Interviewer: The target is sporulation protein YqfC, from unclassified Candidatus Arthromitus.

Target sequence: MGKFIDDIKDVMVNKLDIPREIVKNSYKVIIDGDEFITIENHKGILKFQSDEIILRVDGGNFIIKGSKFVIVYISGKTIKLMGNIRGVNYDQL

Starting antibody, VH then VL: VH: QVQLVQSGAEVKKPGSSVKVSCKASGGNFSNYAISWVRQAPGQGLEWMGRILPLYDTANYAQKFQGRVTITADKSTSTAYMELSSLRSEDTAVYYCARASFVSPDTNFPADYWGQGTLVTVSS VL: DIQMTQSPSSVSASVGDRVTITCRASQGVDEWLAWYQQTPGKAPKLLIYAAYLRDSGVPSRFSGSGSGTDFTLTISSLQPEDFATYYCQQYYSLPMTFGPGTKVDIK

Predicted structure:
Amino acid sequence: MGKFIDDIKDVMVNKLDIPREIVKNSYKVIIDGDEFITIENHKGILKFQSDEIILRVDGGNFIIKGSKFVIVYISGKTIKLMGNIRGVNYDQL
Amino acid sequence: QVQLVQSGAEVKKPGSSVKVSCKASGGNFSNYAISWVRQAPGQGLEWMGRILPLYDTANYAQKFQGRVTITADKSTSTAYMELSSLRSEDTAVYYCARASFVSPDTNFPADYWGQGTLVTVSS
Amino acid sequence: DIQMTQSPSSVSASVGDRVTITCRASQGVDEWLAWYQQTPGKAPKLLIYAAYLRDSGVPSRFSGSGSGTDFTLTISSLQPEDFATYYCQQYYSLPMTFGPGTKVDIK
């Protein structure tokens, strides 16, 4: 179970050049191809603009930069976005 | 480019009503909350209420409940604030302000403001 | 309703001074606290959200801190364009109440 989930994280990190420290067990980031991103188990939405979204996550803030972001859905502590993703970053508190 | 343009200044008599408009441009009107905030001369900012245009749902500060009505017209990207039973204490600049909207349970601060509308209530 | 207070009500300061403004909520608002700047005759402008995050284009001399009930806005080196009134606002719950404001004047 743990290895399978870790393998999925590695595939996502390598495909989108995400720094290893962003992929943590306490929250999950799924980047689907070129324009969808899903964040599971976030701790709140700090900023939501069409060019920048900031989410509180365990231990810090997860930042998504790009353009034309819109919400595909929100369910519980999960948010899925569509847009042009330019980069993602994790800022430790 | 996001812009909130408000209707012009008004002079009203006590007991009458005023309706201030706020036209939004530059973005999807339904994706935002529109708040109304007033400022009496030389005084601070006072939150009056907001509308969620997507849900056609308004919330009001208790002080204004029963006297204020906030509405939106999605087809014109325009919000309205109507204040009834005007008194001299209602003399103020009335601002509309935009905030991000994600869900009804989530609040955000105002990132864009209208230019303000002076409403003067005098006999 | 959550009551917001600010201290001081006004301050006279010189260019280059460090200015500290405090804001207190009557009950906890977590980090859901914003700071606005208002110059005379103009609409308010968002400076800080989520207690410590600067809005786009806000100079780094502005910083916010705090959580729960006690919050601080600091201007590390006052500039001529910073003479204005500053308001805190909680957006934890409706109504999203403002503090009474702090006026920063040229000495």
């Amino acid at each position: 179970m743990g290895k399978f989930i870790d393998d999925i994280k590695d595939v996502m990190v390598n495909k989108l050049d995400i720094p290893r420290e962003i992929v943590k067990n306490s929250y999950k980031v799924i980047i689907d191809g070129d324009e969808f991103i899903t964040i599971e188990n976030h701790k709140g939405i700090l900023k939501f603009q069409s060019d920048e979204i900031i989410l509180r996550v365990d231990g810090g803030n997860f930042i998504i930069k790009g353009s034309k972001f819109v919400i595909v859905y929100i369910s519980g502590k999960t948010i899925k976005l569509m847009g042009n993703i330019r980069g993602v970053n994790y800022d430790q508190l | 480019q996001v812009q909130l343009v408000q209707s012009g200044a008004e002079v009203k008599k006590p007991g009458s009503s005023v309706k201030v408009s706020c036209k939004a441009s530059g973005g999807n009107f339904s994706n935002y909350a529109i708040s109304w905030v007033r400022q009496a001369p030389g005084q601070g900012l006072e939150w009056m209420g907001r509308i969620l245009p997507l849900y056609d749902t308004a919330n009001y500060a208790q002080k204004f409940q029963g006297r204020v009505t906030i509405t939106a017209d999605k087809s014109t990207s325009t919000a309205y604030m109507e204040l009834s039973s005007l008194r001299s204490e209602d003399t103020a600049v009335y601002y509309c302000a935009r905030a991000s909207f994600v869900s009804p349970d989530t609040n955000f601060p105002a990132d864009y403001w209208g230019q303000g509308t002076l409403v003067t209530v005098s006999s | 309703d959550i009551q917001m207070t600010q201290s001081p009500s006004s301050v006279s300061a010189s260019v280059g001074d460090r200015v500290t403004i405090t804001c207190r909520a009557s009950q906890g608002v977590d980090e859901w606290l914003a700071w606005y700047q208002q110059t005379p005759g103009k609409a308010p402008k968002l400076l800080i959200y989520a207690a410590y995050l600067r809005d786009s284009g806000v100079p780094s001399r502005f910083s916010g801190s705090g959580s729960g009930t006690d919050f601080t806005l600091t201007i590390s080196s006052l500039q001529p364009e910073d003479f204005a009134t500053y308001y805190c606002q909680q957006y934890y719950s409706l109504p999203m109440t403002f503090g009474p404001g702090t006026k920063v004047d040229i000495k």

The binding effects described here, like the structures, are computed predictions; no experiment has measured any of them. The first step puts proline in place of VH Ser100. What happens?

Designer: The modelled interface deteriorates sharply, so the starting design remains the template. Ser100, numbered sequentially along the chain like every residue here, sits in the third CDR loop of VH. In the template its side chain hydrogen-bonds to the backbone of the target's Phe48, and it also hydrogen-bonds to the target's Gln49. With proline, the model finds no placement it can trust. A likely reason is that proline's side chain is all hydrocarbon and cannot replace serine's hydroxyl in those bonds.

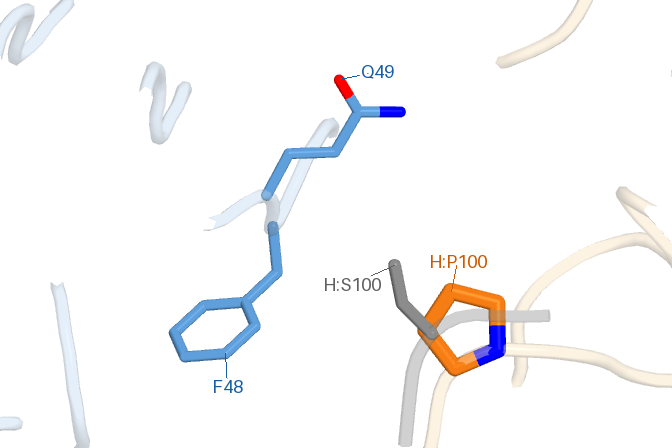
Proline in place of VH Ser100, with the old side chain in gray, the new one in orange, and the target's Phe48 and Gln49 in blue. Here and below, any dashes link polar atoms that lie close in one sampled model; some don't hold up in repeat predictions, and the text doesn't count them.

Interviewer: The next step makes two substitutions in VH: threonine in place of Asn28 and, again, proline in place of Ser100. How does the pair fare?

Designer: Predicted affinity falls steeply, and the template is unchanged. Asn28, in the first CDR loop of VH, has no steady contact with the target, so the template loses nothing obvious there. Ser100 is the residue with hydrogen bonds at stake, to Phe48 and Gln49. Neither new side chain is placed reliably. The result fits the idea that proline cannot supply serine's polar contacts, but the pair says nothing separate about threonine.

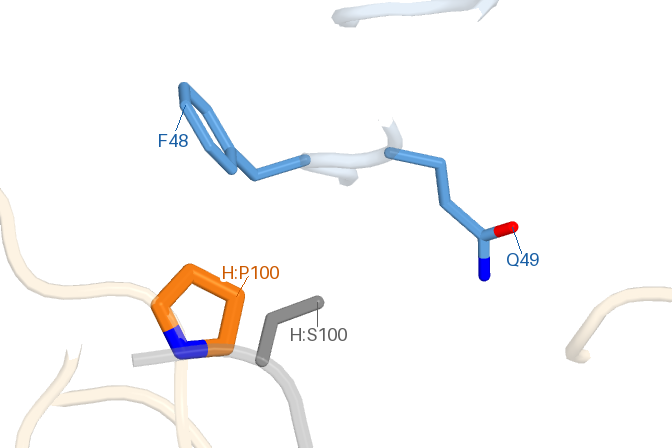
Proline in place of VH Ser100, in the step that also changes VH Asn28, with the target's Phe48 and Gln49.

Interviewer: Now to VL, with lysine in place of Tyr49. What is the effect?

Designer: Strongly negative, by prediction, and the template stays as it is. Tyr49 is a framework residue next to the second CDR loop of VL, and its ring rests against the target's Leu46 and Lys47. Once lysine is there, the model no longer gives a dependable position. Charge probably matters: lysine brings a positive group towards the target's own positive Lys47 and gives up the aromatic surface.

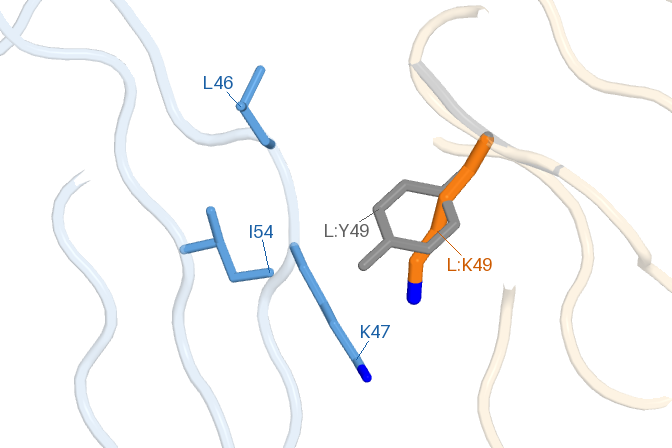
Lysine in place of VL Tyr49, laid onto the earlier design's pose, with the target's Leu46, Lys47 and Ile54.

Interviewer: The following step combines three substitutions: glutamate in place of VH Pro104, tyrosine in place of VL Trp32, and glutamate in place of VL Asp55. Where does that lead?

Designer: The modelled interface improves, and this triple variant becomes the template. Pro104, in the third CDR loop of VH, and Asp55, in the second CDR loop of VL, have no steady target contact before or after. Trp32, in the first CDR loop of VL, packs against the target's Leu46, whereas Tyr32 only grazes Lys43, Gly44, Ile45 and Leu46. Elsewhere, VL Ala50 gains a contact with Leu46 and VH Val102 loses one with Ile45. These mixed changes don't clearly explain the gain, and the three substitutions can't be credited separately.

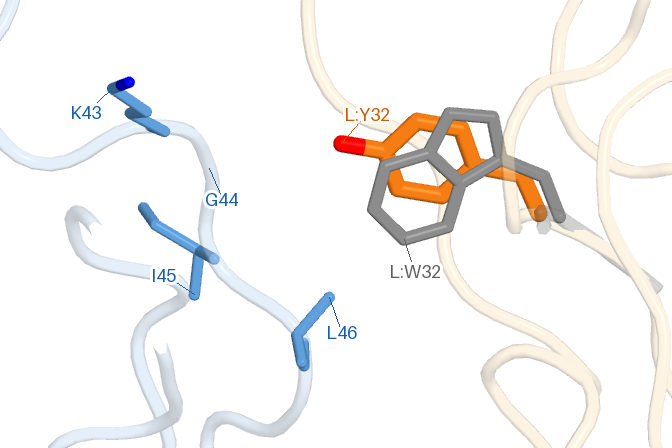
Tyrosine in place of VL Trp32, with the target's Lys43, Gly44, Ile45 and Leu46.

Interviewer: On that template, the next step puts leucine in place of VH Val102 and tryptophan in place of VL Tyr52. What do the predictions say?

Designer: Computed binding goes down by a wide margin, so the triple variant is kept. Val102, in the third CDR loop of VH, packs against the target's Phe48 and Ile71. Tyr52, in the second CDR loop of VL, hydrogen-bonds to Arg56 and Asn61 and also packs against Leu93. Neither replacement gets a trustworthy placement. Tryptophan is bulkier than tyrosine and lacks its hydroxyl, which may hurt, but leucine could equally be responsible.

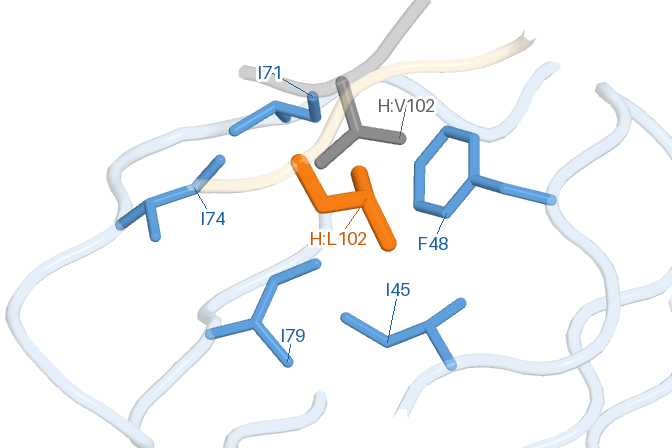
Leucine in place of VH Val102, with the target's Ile45, Phe48, Ile71, Ile74 and Ile79.

Interviewer: Three aromatic exchanges come next: tyrosine in place of VH Phe108, phenylalanine in place of VL Tyr49, and phenylalanine in place of VL Tyr52. How do they do together?

Designer: The modelled interaction gets much weaker, and the template holds. Phe108, in the third CDR loop of VH, packs against the target's Ile45, Lys47 and Phe48. Tyr49 now touches Lys47 alone, while Tyr52 makes its polar contacts with Arg56 and Asn61. All three new residues lack a confident position. Hydroxyls are being added or removed at three places, and losing the one at position 52 could cost hydrogen bonds. The step can't show which exchange does the damage.

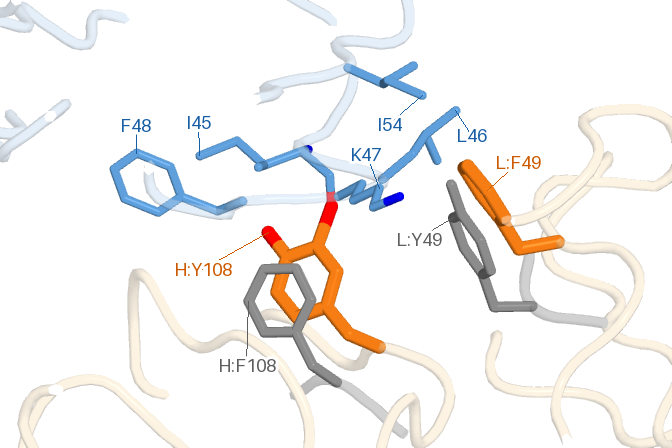
Tyrosine in place of VH Phe108 and phenylalanine in place of VL Tyr49, with the target's Ile45, Leu46, Lys47, Phe48 and Ile54.

Interviewer: Next is a single substitution, phenylalanine in place of VH Ala110. What is its effect?

Designer: Predicted affinity drops heavily, and nothing is carried forward. Ala110 lies in the third CDR loop of VH, between residues that matter at the interface, yet has no steady target contact itself. The model can't place Phe110 with any assurance. Lost contacts at this position therefore don't explain the result. Perhaps the loop has no room for such a large side chain.

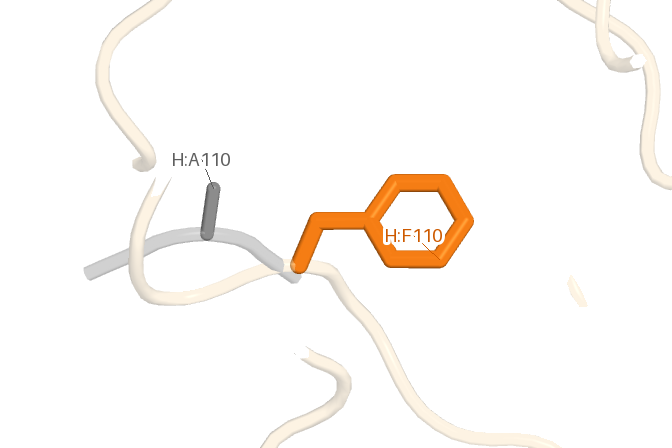
Phenylalanine in place of VH Ala110, with no target residue close enough to be drawn.

Interviewer: The next step has leucine in place of VH Phe108 and isoleucine in place of VL Leu53. What follows?

Designer: A large deterioration in the modelled interface, which leaves the template alone. This time the contacts can be followed. Phe108 packs against the target's Ile45, Lys47 and Phe48, but Leu108 reaches only Leu46. In the second CDR loop of VL, Ile53 keeps Leu53's contacts with Leu46 and Ile54. Nearby, Tyr52 loses its hydrogen bond to Arg56 and its packing on Leu93. Leucine's smaller, non-aromatic side chain may cover the surface less well than phenylalanine, though the two substitutions are not tested apart.

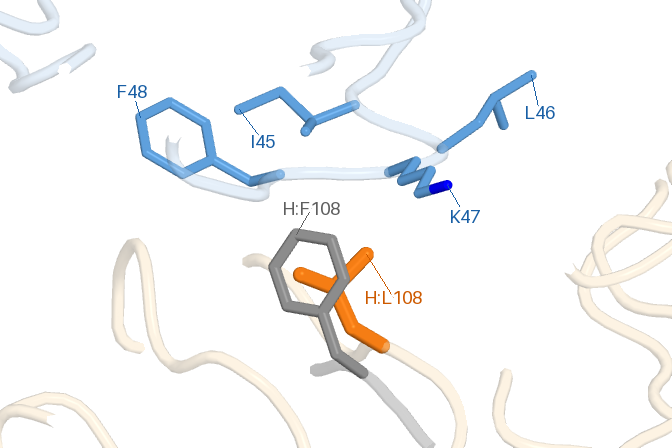
Leucine in place of VH Phe108, with the target's Ile45, Leu46, Lys47 and Phe48.

Interviewer: Then three at once: methionine in place of VH Val102, serine in place of VL Tyr32, and asparagine in place of VL Tyr52. How does this combination fare in the predictions?

Designer: The predicted effect is severely negative, and the template survives intact. Val102 holds nonpolar contacts with the target's Phe48 and Ile71, Tyr32 makes only light contact around Lys43 to Leu46, and Tyr52 reaches Arg56, Asn61 and Leu93. None of the replacements has a reliable modelled position. Asparagine is polar but has no ring, so it may not match tyrosine's double role at position 52. That remains one possibility among three substitutions.

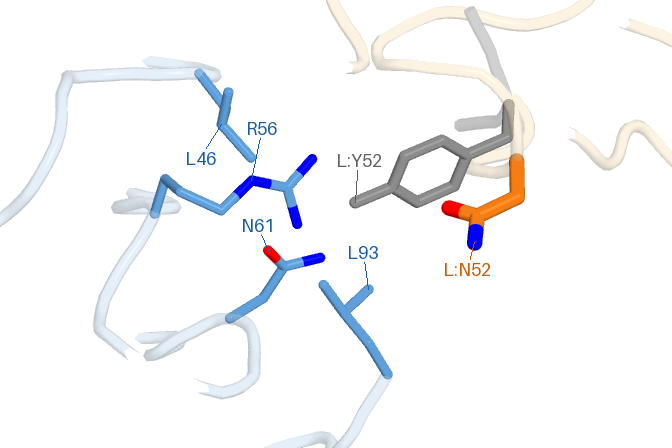
Asparagine in place of VL Tyr52, with the target's Leu46, Arg56, Asn61 and Leu93.

Interviewer: Back in the third CDR loop of VH, methionine goes in place of Ser100 and histidine in place of Asp111. What comes of it?

Designer: Computed binding goes down markedly, and the template is retained. Both original residues hydrogen-bond to the target's Gln49, and Ser100 also bonds to the backbone of Phe48. With the two replaced, no convincing arrangement emerges for either. Methionine is nonpolar, so it probably can't make up for serine's hydrogen bonds. Histidine's share of the loss is unknown.

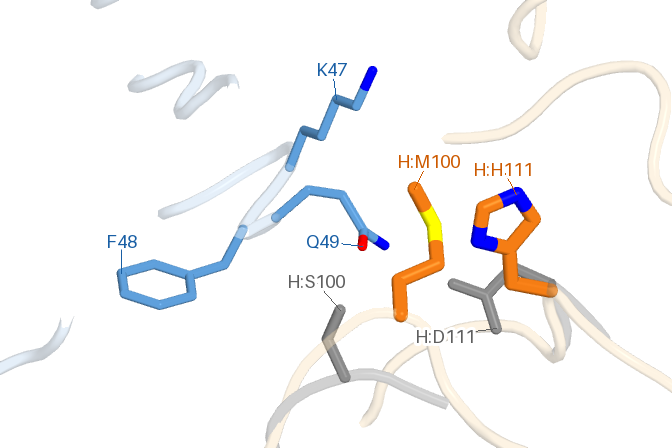
Methionine in place of VH Ser100 and histidine in place of VH Asp111, laid onto the earlier design's pose, with the target's Lys47, Phe48 and Gln49.

Interviewer: One of the earlier aromatic exchanges now appears alone: tyrosine in place of VH Phe108. What does it do by itself?

Designer: By itself it makes the modelled interaction far weaker, and the template does not change. Phe108 packs against the target's Ile45, Lys47 and Phe48, and the model finds no secure position for Tyr108. The two side chains differ by a single hydroxyl, so the probable problem is a polar group in a largely nonpolar contact. This also shows that the substitution is enough to cause a large predicted loss without the other two exchanges.

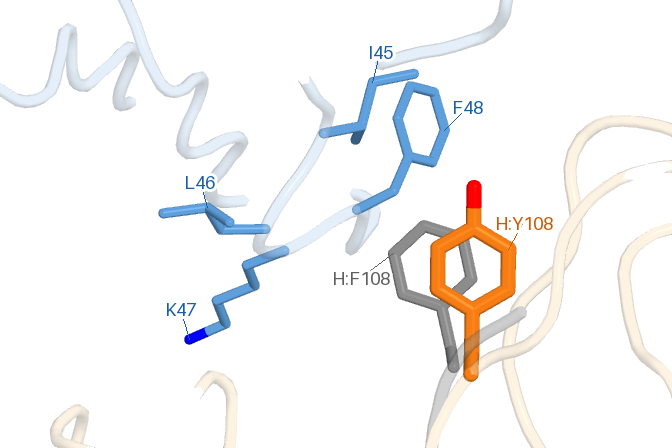
Tyrosine in place of VH Phe108, laid onto the earlier design's pose, with the target's Ile45, Leu46, Lys47 and Phe48.

Interviewer: The next step brings leucine in place of VH Phe108, phenylalanine in place of VL Tyr32, and phenylalanine in place of VL Leu53. What is the outcome?

Designer: Predicted affinity falls by a large amount, so the same template continues. Phe108 has the broad contact with the target's Ile45, Lys47 and Phe48, Leu53 packs against Leu46 and Ile54, and Tyr32 has only passing contacts. The model is unsure where all three new side chains go. Losing the aromatic ring at position 108 is a plausible contributor, but the larger residue at position 53 could be another.

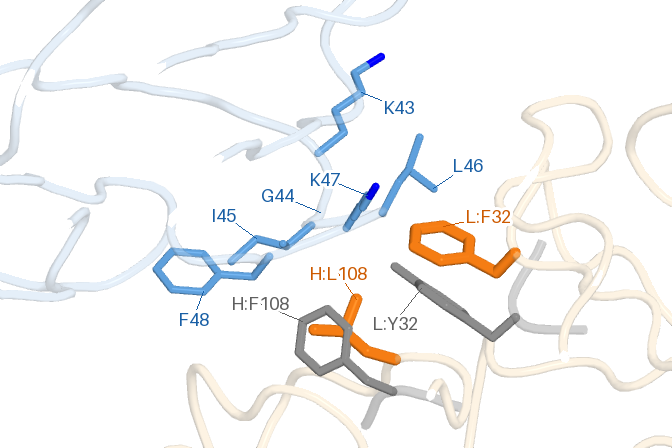
Leucine in place of VH Phe108 and phenylalanine in place of VL Tyr32, with the target's Lys43, Gly44, Ile45, Leu46, Lys47 and Phe48.

Interviewer: Now isoleucine goes in place of VH Phe108, together with lysine in place of VL Tyr52. How does the interface respond?

Designer: In the model it deteriorates badly, and neither substitution is kept. Phe108 is the aromatic contact for the target's Ile45, Lys47 and Phe48, while Tyr52 serves Arg56, Asn61 and Leu93. Neither newcomer has a dependable placement. Lysine puts a positive charge near the target's positive Arg56, which is probably unfavorable, and isoleucine lacks phenylalanine's ring. The step can't divide the loss between them.

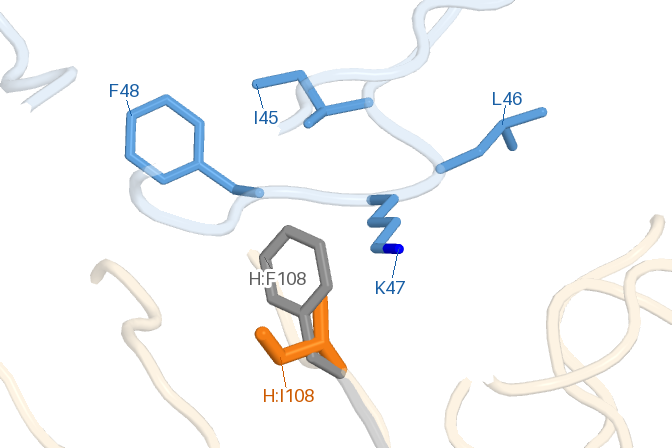
Isoleucine in place of VH Phe108, laid onto the earlier design's pose, with the target's Ile45, Leu46, Lys47 and Phe48.

Interviewer: The next pair is leucine in place of VH Val102 and arginine in place of VL Tyr52. What is predicted?

Designer: A much weaker interaction, with the template again left in place. Val102 packs against the target's Phe48 and Ile71, and Tyr52 has its mixed polar and nonpolar contacts with Arg56, Asn61 and Leu93. The replacements have no settled position in the model. Arginine, like lysine, would bring positive charge close to Arg56, so repulsion is a reasonable suspicion. Leucine's part stays unresolved.

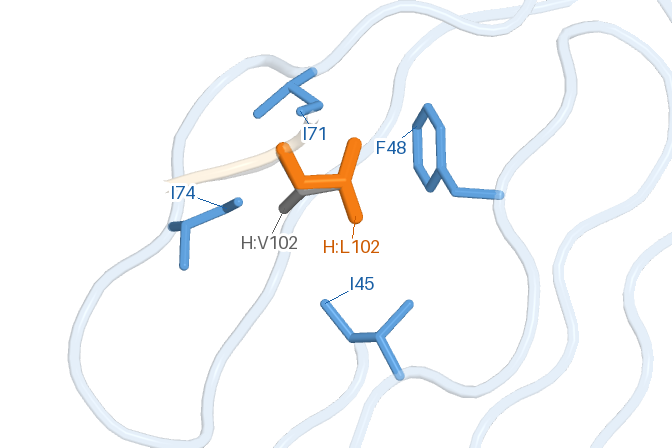
Leucine in place of VH Val102, with the target's Ile45, Phe48, Ile71 and Ile74.

Interviewer: A single substitution in VL follows: threonine in place of Tyr32. Does the prediction move?

Designer: Hardly at all; computed binding is about the same, and the template keeps Tyr32. That tyrosine only brushes the target's Lys43, Gly44, Ile45 and Leu46, and Thr32 has no steady contact. Elsewhere, VH Arg98 gains a hydrogen bond to Gln49. The light contacts of Tyr32 probably contribute little, so a smaller side chain costs little.

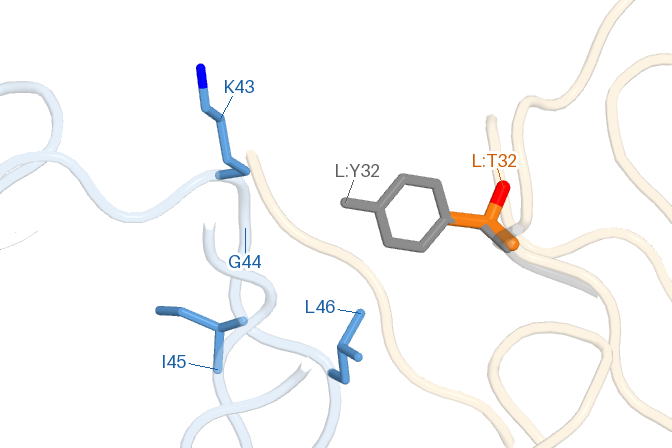
Threonine in place of VL Tyr32, with the target's Lys43, Gly44, Ile45 and Leu46.

Interviewer: Two more substitutions arrive in the third CDR loop of VH: leucine in place of Phe101 and isoleucine in place of Thr106. What do they bring?

Designer: Predicted affinity rises, and both are carried into a new template. Position 101 has no steady target contact with either residue. Thr106 has none either, but Ile106 lightly touches the target's Ile45 and Ile74. A nonpolar side chain suits those nonpolar neighbors, which may help. The contact is slight, however, and Leu101 could contribute in ways the contacts don't show.

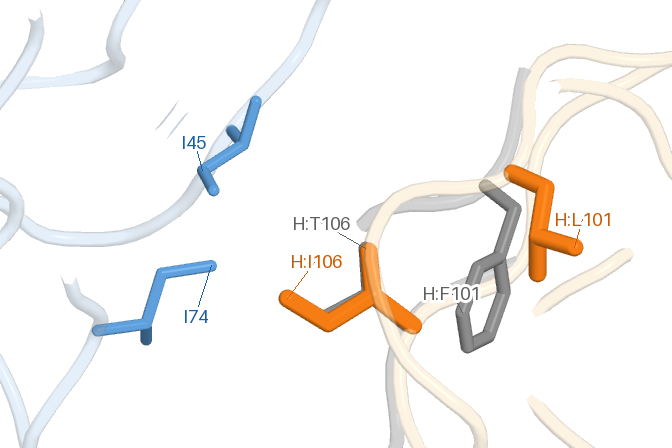
Isoleucine in place of VH Thr106 and leucine in place of VH Phe101, with the target's Ile45 and Ile74.

Interviewer: With those two in place, valine is put in place of VL Glu31. What changes?

Designer: The modelled interface improves again, and Val31 joins the template. Glu31, in the first CDR loop of VL, forms a salt bridge with the target's Arg56 in the starting design but has no steady contact in the template this step builds on. Val31 packs against Arg56, and the neighboring VL Asp30 gains a salt bridge with it. The likely benefit is that Arg56 now has both a nonpolar contact and a negative partner. As the only substitution in the step, valine can be credited with the predicted gain.

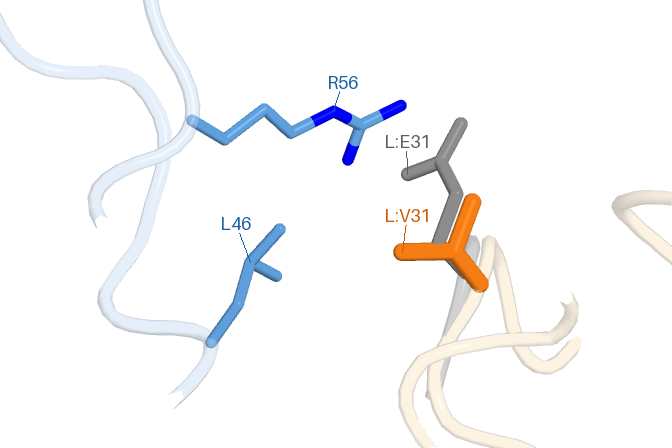
Valine in place of VL Glu31, with the target's Leu46 and Arg56.

Interviewer: On this template, methionine goes in place of VH Val102, this time alone. How does it compare?

Designer: The predicted effect is negative, plainly though not drastically, so Val102 stays. Valine packs against the target's Phe48, Ile71 and Ile74. Methionine keeps all three and adds Ile45 and Ile79, so the contacts don't explain the loss. Methionine's longer, more flexible side chain may carry a cost that a list of contacts misses.

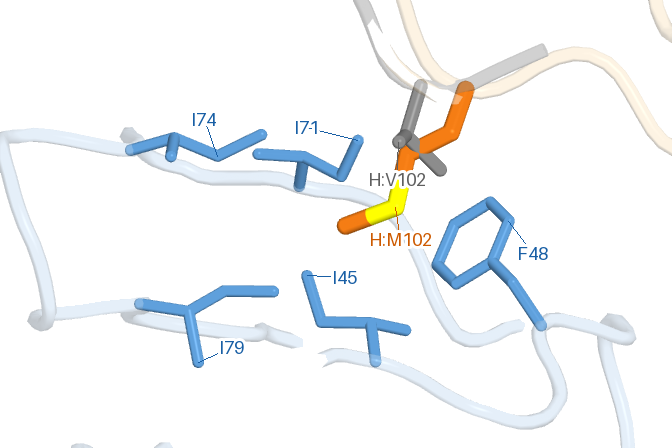
Methionine in place of VH Val102, with the target's Ile45, Phe48, Ile71, Ile74 and Ile79.

Interviewer: Which design stands at the end, and how does it compare with the start?

Designer: The template with Val31 is the overall best, and its computed binding is far better than the starting design's. It carries six substitutions: Leu101, Glu104 and Ile106 in VH, and Val31, Tyr32 and Glu55 in VL.

Final design, VH then VL: VH: QVQLVQSGAEVKKPGSSVKVSCKASGGNFSNYAISWVRQAPGQGLEWMGRILPLYDTANYAQKFQGRVTITADKSTSTAYMELSSLRSEDTAVYYCARASLVSEDINFPADYWGQGTLVTVSS VL: DIQMTQSPSSVSASVGDRVTITCRASQGVDVYLAWYQQTPGKAPKLLIYAAYLRESGVPSRFSGSGSGTDFTLTISSLQPEDFATYYCQQYYSLPMTFGPGTKVDIK

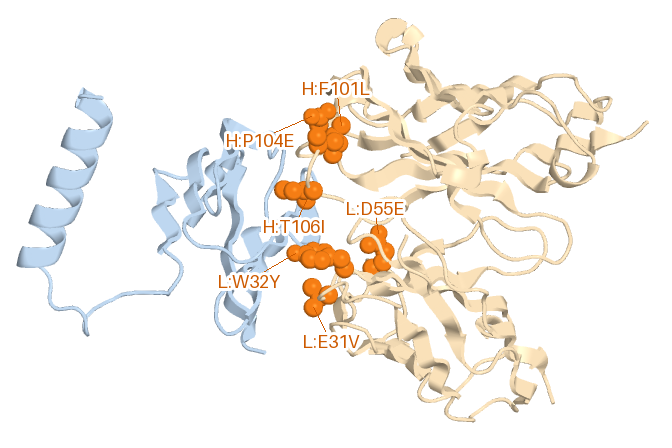
The whole final complex, with the target in pale blue, the binder in pale orange, and the side chains that differ from the start as orange spheres.

Interviewer: So what does this target want from a binder?

Designer: In VH, the predictions favor small polar or acidic residues facing Phe48 and Gln49. Ser100 and Asp111 fill that role, and every step that replaces Ser100 with a nonpolar residue loses heavily. Asp111 is tested only alongside Ser100, so its own weight is less certain. Position 108 favors phenylalanine against Ile45, Lys47 and Phe48. Tyrosine alone is much worse there, and leucine and isoleucine fail in combinations. Position 102 favors compact valine: methionine alone is worse despite extra contacts, and leucine is tried only with other substitutions.

In VL, Tyr52 looks valuable for pairing a hydrogen bond to Asn61 with packing on Leu93. All five replacements come in losing steps, but none is tested alone. Tyr49 favors an aromatic side chain over a positive one near Lys47. Ala50 and Leu53 offer nonpolar contact to Leu46, with Leu53 also reaching Ile54. Around Arg56, the predictions favor a small nonpolar residue at position 31 beside the acidic Asp30. Position 32 is more forgiving, since tyrosine and threonine come out about equal.

What to avoid, on these predictions, is nonpolar side chains at position 100, added positive charge near Lys47 or Arg56, a bulky residue at position 110, and the assumption that more contacts always mean a better design.